Nanobody substitutions against a DUF4258 domain

A tryptophan in a loop near the target's C-terminus marked one edge of the site, which also included a loop tyrosine and acidic helical residues. The target was a DUF4258 domain-containing protein from a Chitinophagaceae bacterium, possibly one domain of it. All structures and binding effects here were model predictions, not experimental findings.

Target sequence: MSSPNNKPDDFNRSATHIIYSKHAHCRMDCRYINEEEVKEILTNGKVNKSKIETDNRGTTFPVEGITQGHHLRIVFAPKGDDAVEVVTCIDLDRDWPCHCN

Starting nanobody: QVQLVESGGGLVRTGGSLRLSCAASGSSLKYYLVKWYRQAPGLQREWIATIPPGYPPTYASSVEGRFTGSRENEETVYLYLNNLEPEDTAVYYCEVRGGPGSKTYWGQGTQVTVSS

In silico complex, binder last:
Amino acid sequence: MSSPNNKPDDFNRSATHIIYSKHAHCRMDCRYINEEEVKEILTNGKVNKSKIETDNRGTTFPVEGITQGHHLRIVFAPKGDDAVEVVTCIDLDRDWPCHCN
Amino acid sequence: QVQLVESGGGLVRTGGSLRLSCAASGSSLKYYLVKWYRQAPGLQREWIATIPPGYPPTYASSVEGRFTGSRENEETVYLYLNNLEPEDTAVYYCEVRGGPGSKTYWGQGTQVTVSS
């Protein structure tokens, strides 16, 4: 965090390289979330500013929206120049069983 | 491997109705998430409906109130198209996806043509 009173509230939404963690892939599989939906949320979703988190590894941005009838929260972490990592994916309306380790 | 067949397309007049079917050879669709898309000539493919296992269908605003997704049995997922207009003319595709590690499968499409 560069300043105690200045919390970043957005990030590079035009990043062309999306990195999917093992955890994110598992959540996408069990929650029926595809990469097209993730890209739609990245581009057109709304940042949930109250859930932005910062630690010694960086800042994560939860982005929410509706795509293809899914109400989703996708948690992004910026990764350098033109890349973002998908940290996790949440279906806000449905409860899917997941066994992700 | 799952092979999908869409059927039920055809030529209808404005205001008419059709029932599209999405069926998998040799497999139940009971636990598959099914999406319907359409593509008119010269346009991008448009998502129109999602029919998840165990939850109500959802629809694009362009078709909500006119189209209804249904799971009437374990083998076939239906899309009822009502009050059709010429702008509904397109090839309609179903896409199915199972649980973790499952592939996504597409059919070859079924043509719907709505005449004025």
């Amino acid at each position: 965090m560069s300043s105690p009173n200045n919390k970043p509230d957005d990030f590079n939404r035009s990043a062309t390289h999306i990195i999917y963690s093992k955890h994110a892939h598992c959540r996408m599989d069990c929650r029926y979330i595809n990469e097209e939906e993730v890209k739609e949320i990245l581009t057109n979703g709304k940042v949930n500013k109250s859930k932005i988190e910062t630690d010694n590894r960086g800042t994560t941005f939860p982005v929410e929206g509706i795509t293809q009838g899914h109400h989703l929260r996708i948690v992004f972490a910026p990764k350098g120049d033109d890349a973002v990592e998908v940290v996790t994916c949440i279906d806000l309306d449905r409860d899917w069983p997941c066994h992700c380790n | 491997q799952v092979q999908l067949v869409e059927s039920g397309g055809g030529l209808v007049r404005t205001g008419g109705s059709l029932r599209l079917s999405c069926a998998a050879s040799g497999s139940s669709l009971k636990y598959y998430l099914v999406k319907w898309y359409r593509q008119a000539p010269g346009l991008q493919r448009e998502w129109i409906a999602t029919i998840p296992p165990g939850y109500p269908p959802t629809y694009a605003s362009s078709v909500e109130g006119r189209f209804t997704g249904s799971r009437e049995n374990e083998e076939t997922v239906y899309l009822y198209l009502n009050n059709l207009e010429p702008e509904d003319t397109a090839v309609y595709y179903c896409e199915v996806r199972g649980g973790p590690g499952s592939k996504t499968y597409w059919g070859q499409g079924t043509q719907v043509t709505v005449s004025s």

Numbering ran sequentially along each chain, without an antibody scheme. Substitutions were always in the binder, and each round was compared with the parent sequence, the best design up to that point.

In round 1, variant L33I+P53L+Y55L+R97W gave a large loss in predicted affinity. No reliable complex emerged. In the parent, CDR1 Leu33 had packed on target Tyr32, and CDR2 Pro53 and Tyr55 on target Trp96. CDR3 Arg97 had formed a salt bridge with target Asp29, which tryptophan could not supply, but no single substitution could be blamed.

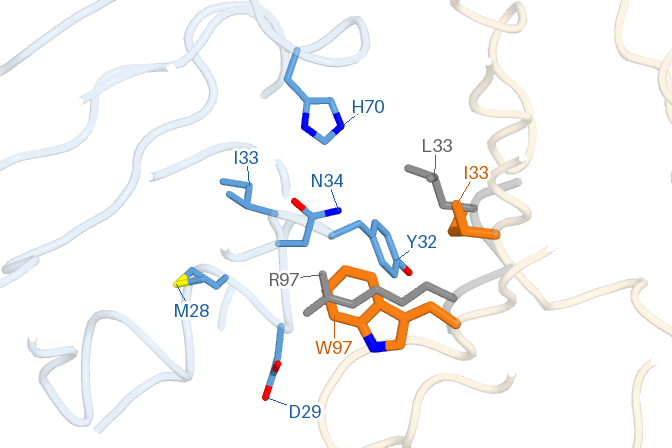
R97W and L33I near target Asp29 and Tyr32, with old side chains gray, new ones orange and target residues blue. These views use one predicted model apiece and draw its polar contacts as dashes; the text goes by what most predictions agree on, which may be fewer bonds.

Once Y31F+L33F+P52Y+G99I was introduced in round 2, the nanobody became a weaker predicted binder. Its placement was uncertain. Binder Leu33 and Pro52 had rested against target Tyr32 and Trp96, while Gly99 had grazed target Asp29. Larger side chains may have crowded these spots.

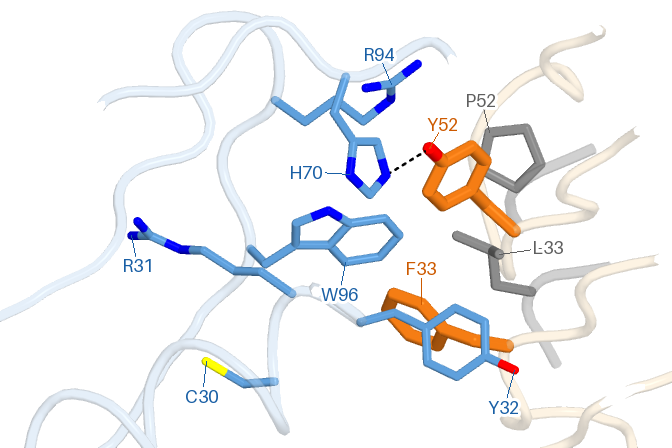
P52Y and L33F near target Tyr32, His70 and Trp96.

Round 3 modified the binder through T50N, and its predicted affinity fell sharply. CDR2 Thr50 had hydrogen-bonded to the backbone of target Gln68, whereas the variant could not be placed with confidence. Asparagine is also polar, but its longer amide probably fitted poorly where a short hydroxyl had sat.

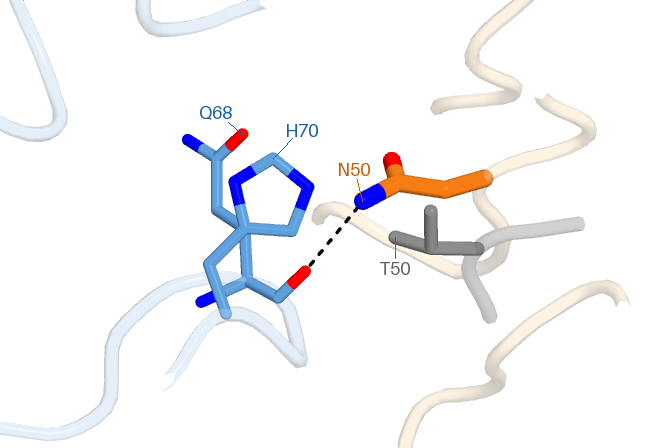
T50N beside target Gln68 and His70.

With Y55Q in round 4, the modelled binder appeared to bind far less tightly. No trustworthy pose remained. Binder Tyr55 had packed on target Arg94 and Trp96 and hydrogen-bonded to the Asp95 backbone. Glutamine could offer hydrogen bonds, but presumably could not replace a flat ring against arginine and tryptophan.

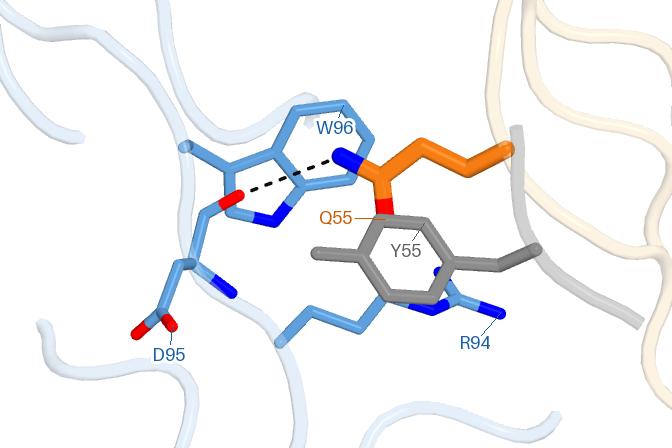
Y55Q beside target Arg94, Asp95 and Trp96.

Round 5 tried L33V, a probable large impairment of computed binding. The model settled on no clear complex. Binder Leu33 had packed on target Tyr32, and valine, shorter and branched close to the backbone, may have failed to reach that ring.

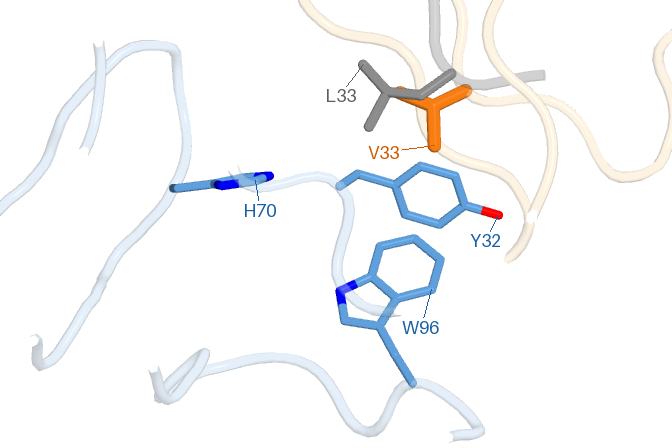
L33V near target Tyr32, His70 and Trp96.

In round 6, the G98S variant's predicted affinity increased. Both glycine and serine only brushed target Tyr32. Elsewhere in CDR3, Ser102 gained a hydrogen bond to target Asp29, while Arg97 lost its bond to the target Met28 backbone and Pro100 left target Cys30. The contacts did not clearly explain the gain, though serine may have reshaped the loop. This variant became the parent sequence.

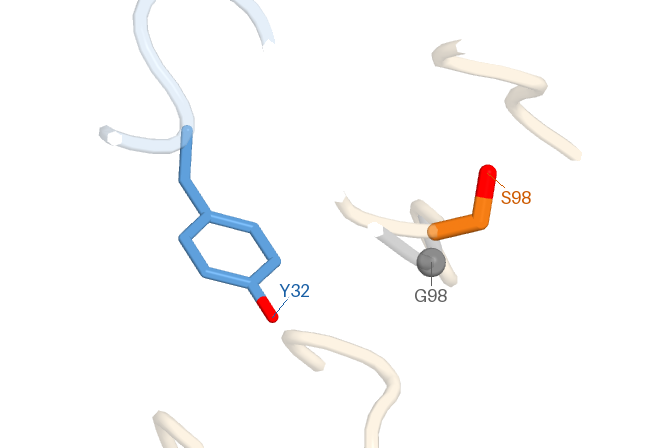
G98S beside target Tyr32.

In round 7, variant L33M+T58S+P100G+G101S gave a gain in predicted affinity. Binder Met33 still packed on target Tyr32, and Ser58 on target Gly69. Binder Gly100 made a new backbone-to-backbone hydrogen bond with target Asp29, although Ser101 only grazed that residue and Ser102 lost its bond to it. Replacing proline freed a backbone NH and loosened the loop, which may have helped, but no substitution was isolated. All four were carried forward.

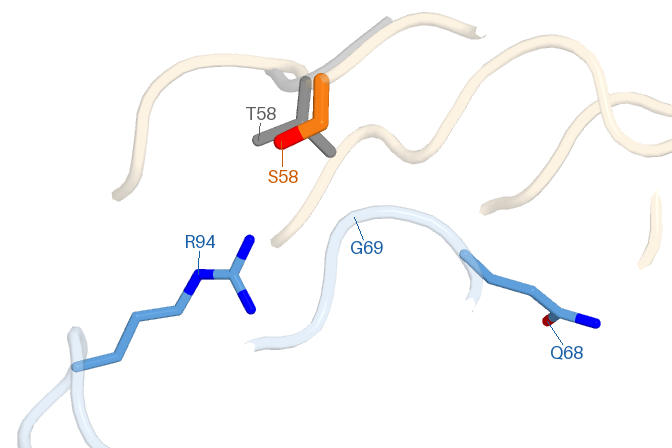
T58S near target Gln68, Gly69 and Arg94.

Once P53Y was introduced in round 8, the nanobody was predicted to be a weaker binder. Binder Pro53 had packed on both target Tyr32 and Trp96, whereas tyrosine only skimmed Trp96. Binder Arg97 regained its bond to the target Met28 backbone, without making up the difference. The compact proline ring apparently fitted the two aromatics better.

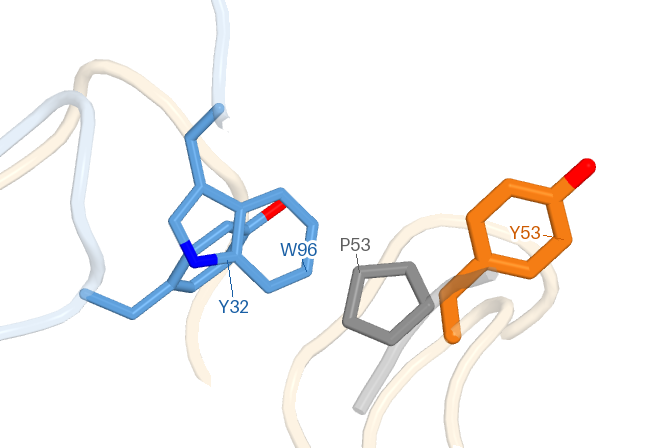
P53Y near target Tyr32 and Trp96.

Round 9 modified the binder through P52E+P53L+Y55K+G100I, and its predicted affinity fell steeply. The binding mode was unresolved. All three CDR2 residues that had packed on target Trp96 were replaced, two by charged side chains, as was the glycine bonded to target Asp29. Losing that nonpolar cover was a plausible cause.

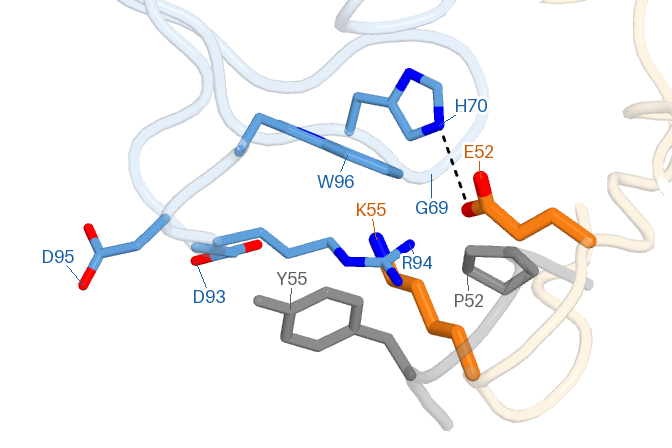
Y55K and P52E near target His70, Arg94 and Trp96.

With R97I in round 10, the binder appeared to bind less tightly in the model. Binder Arg97 had formed a salt bridge with target Asp29, hydrogen-bonded to the target Ile33 backbone and packed on target Tyr32 and Asn34. Isoleucine kept only the Tyr32 contact, suggesting that this acidic surface favored a long, positively charged side chain.

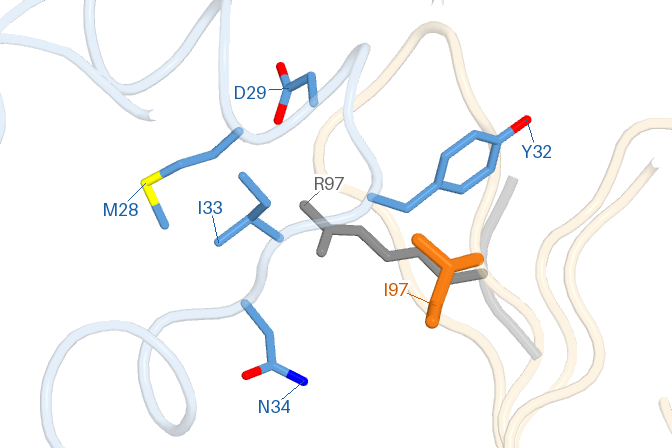
R97I near target Asp29, Tyr32, Ile33 and Asn34.

Round 11 tried Y31N+T50S+K103P+T104S, a probable improvement in computed binding. Binder Asn31 kept the backbone hydrogen bond to target Tyr32, and Ser50 kept the hydroxyl needed to bond to the target Gln68 backbone. Binder positions 103 and 104 made no lasting contact before or after. Elsewhere, binder Ser58 gained a bond to the target Gly69 backbone, and Gly100 added bonds to target Met28 and Asp29. Binder Arg97 left target Asp29, Tyr32 and Ile33 and paired with Glu36. CDR3 seemed to have resettled, through no identifiable single substitution, and this variant became the parent sequence.

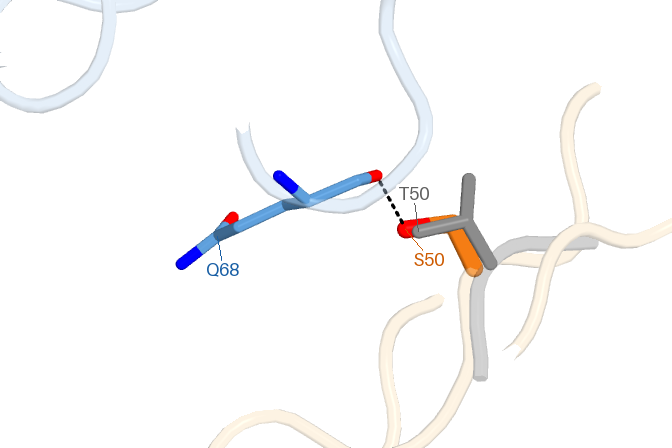
T50S beside target Gln68.

In round 12, the K35R+P52E+S58Q+G100L variant's predicted affinity decreased greatly. Binder Arg35 kept lysine's links to target Glu37 and Gln68 and added one to the target Tyr32 backbone. Binder Glu52 traded packing on target Arg94 and Trp96 for a salt bridge with Arg94 and a hydrogen bond to His70, and framework Arg45 paired with target Glu36. However, binder Gln58 and Leu100 lost their predecessors' hydrogen bonds, as did the unchanged Ser50 with target Gln68 and Ser101 with target His25. The new charge pairs apparently could not offset the lost close fit.

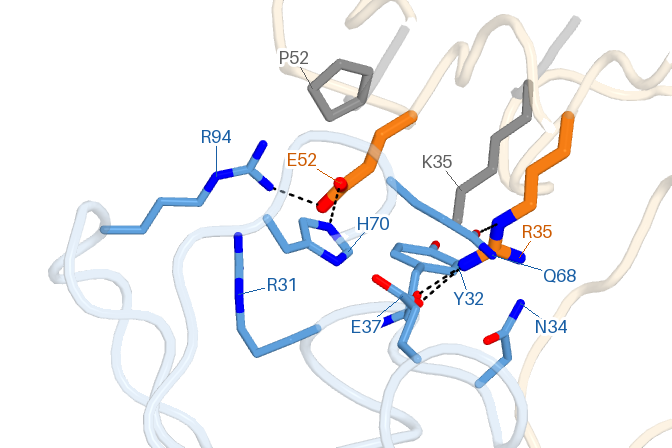
K35R and P52E near target Glu37, Gln68, His70 and Arg94.

In round 13, variant M33L+Y55P+R97T+P103R gave a large loss in predicted affinity. No dependable pose was found. It removed the binder's Tyr55 ring from target Arg94 and Trp96 and its Arg97 charge from target Glu36, both positions already sensitive to single substitutions.

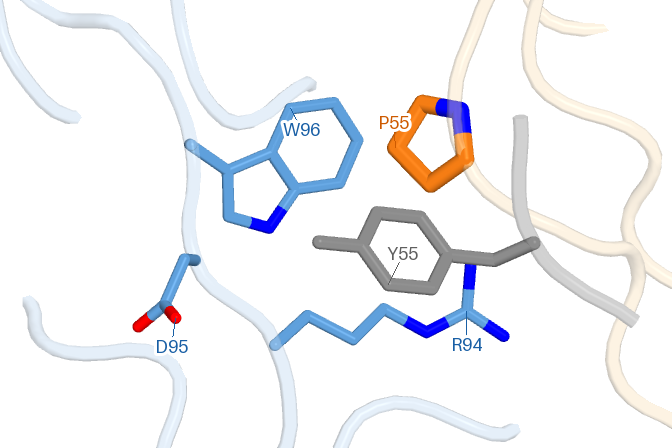
Y55P beside target Arg94, Asp95 and Trp96.

Once M33L+Y55P+R97T+S98A was introduced in round 14, the nanobody became a much weaker predicted binder. Binder Leu33 kept the packing on target Tyr32, and Ala98, like serine, hardly touched it. Binder Pro55 still met target Arg94 and Trp96 but lacked the bond to Asp95, and Pro52 and Pro53 lost their packing on that loop. Binder Thr97 made no salt bridge. Tyr55 may therefore have helped seat its neighbors too.

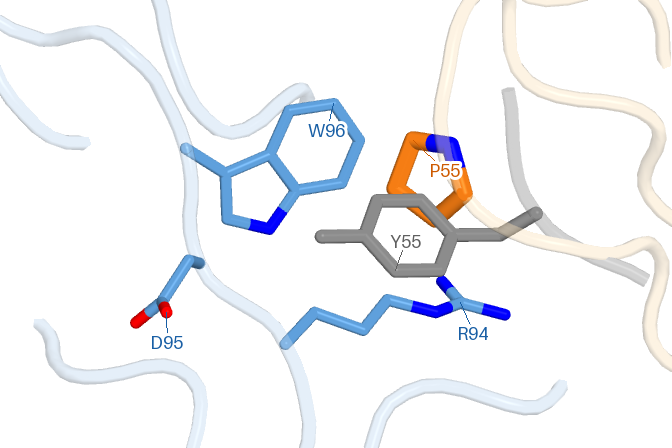
Y55P with target Arg94, Asp95 and Trp96.

Round 15 modified the binder through N31F+M33V+P53M+S102Y, and its predicted affinity fell a long way. The complex was poorly defined. Binder Met33 and Pro53 had both packed on target Tyr32, and Ser102 had again been bonded to target Asp29. Valine at position 33 had already been costly alone, though the others may have contributed.

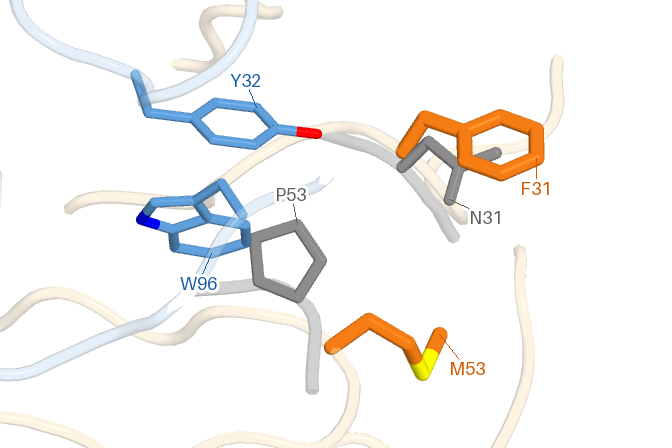
N31F and P53M near target Tyr32 and Trp96, with the variant laid onto the parent's pose.

With P53V+Y55D+G100Y+S101Y in round 16, the modelled binder appeared to bind far less tightly. Its position on the target was unclear. Aspartate replaced the ring that had covered target Trp96. Two tyrosines replaced small CDR3 residues that had been hydrogen-bonded to target His25, Met28 and Asp29, and may have been too bulky to lie along that helix.

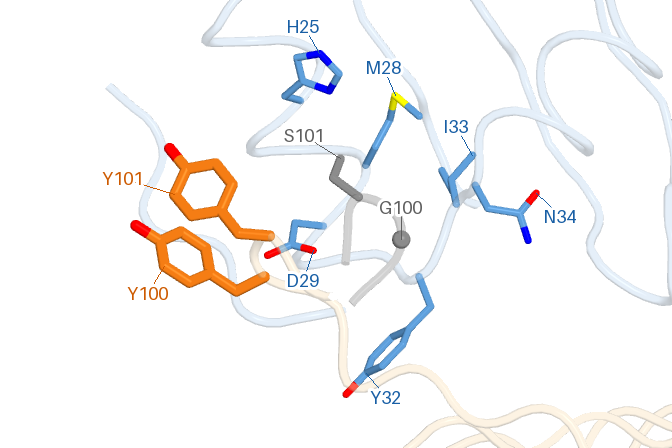
G100Y and S101Y near target His25, Met28 and Asp29, with the variant laid onto the parent's pose.

Round 17 tried N31K+S58T+S98L+G100R, a probable large impairment of computed binding. Binder Lys31 kept the backbone bond to target Tyr32, Leu98 made only glancing contacts, and Thr58 lost the bond to target Gly69. Binder Arg100 reached target His25 and Glu35 but gave up glycine's backbone-to-backbone bonds with Met28 and Asp29. Binder Ser101 gained a bond to target Asp29 but lost those to His25. Side-chain reach seemed a poor exchange for close backbone pairing.

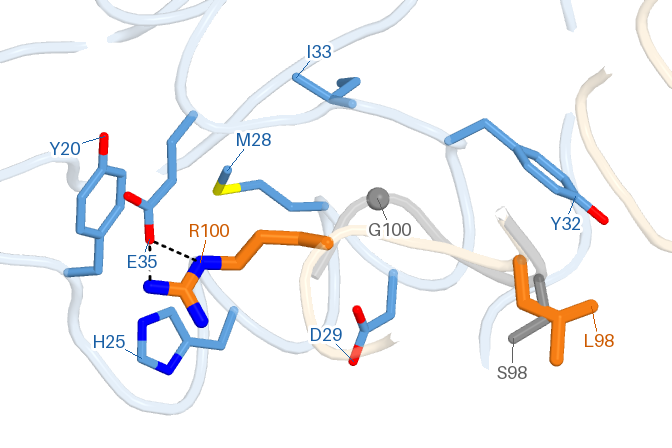
G100R and S98L near target His25, Asp29, Tyr32 and Glu35.

In round 18, the Y32F+P53Y+S58A+S101K variant's predicted affinity decreased. Binder Phe32, like the tyrosine before it, scarcely met the target. Binder Lys101 packed along the helix and formed a salt bridge with target Glu35, but lost serine's bonds to target His25. Binder Ala58 lost the bond to target Gly69, Pro52 left target Arg94, and Tyr53 again only skimmed target Trp96, which alone might have explained the decline.

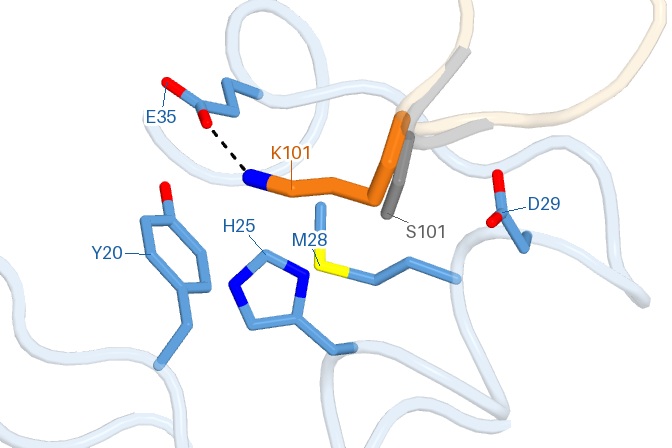
S101K near target His25, Met28, Asp29 and Glu35.

The round 11 variant was the best overall, combining the substitutions of rounds 6, 7 and 11. It had a confidently modelled interface and was predicted to bind far better than the starting design.

Final sequence: QVQLVESGGGLVRTGGSLRLSCAASGSSLKNYMVKWYRQAPGLQREWIASIPPGYPPSYASSVEGRFTGSRENEETVYLYLNNLEPEDTAVYYCEVRSGGSSPSYWGQGTQVTVSS

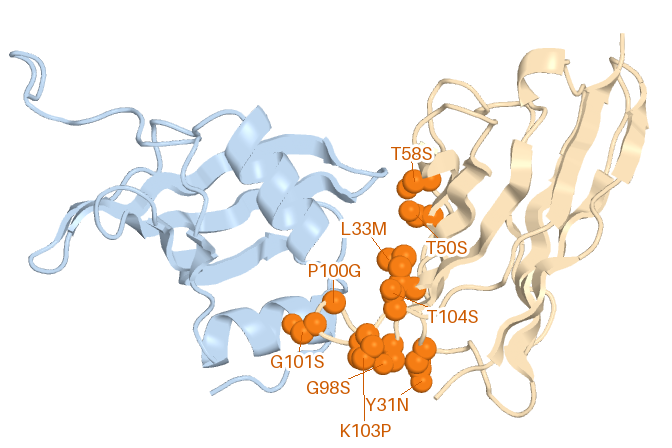
The final complex, with the target pale blue, the binder pale orange and side chains that differ from the start as orange spheres.

The predictions favored compact and aromatic rings against the target's Arg94 to Trp96 loop, supplied by binder Pro52, Pro53 and Tyr55. Target Tyr32 was best served by leucine or methionine at binder position 33. The target's Gln68 and Gly69 backbone suited small hydroxyl residues at binder positions 50 and 58, supported by Lys35, Tyr37 and Trp47, none of which was varied alone. Target Glu36 and Glu37 paired with the binder's long, positive Arg97 and Lys35. Along the target helix from His25 to Asp29, the predictions favored glycine and serines at binder positions 100 to 102, following Ser98.

The clearest substitutions to avoid were L33V, T50N, P53Y, Y55Q and R97I, each predicted to weaken binding on its own. Bulky residues at the CDR3 tip, and new salt bridges gained at the expense of packing or close hydrogen bonds, were also disfavored, although that evidence came only from combined substitutions.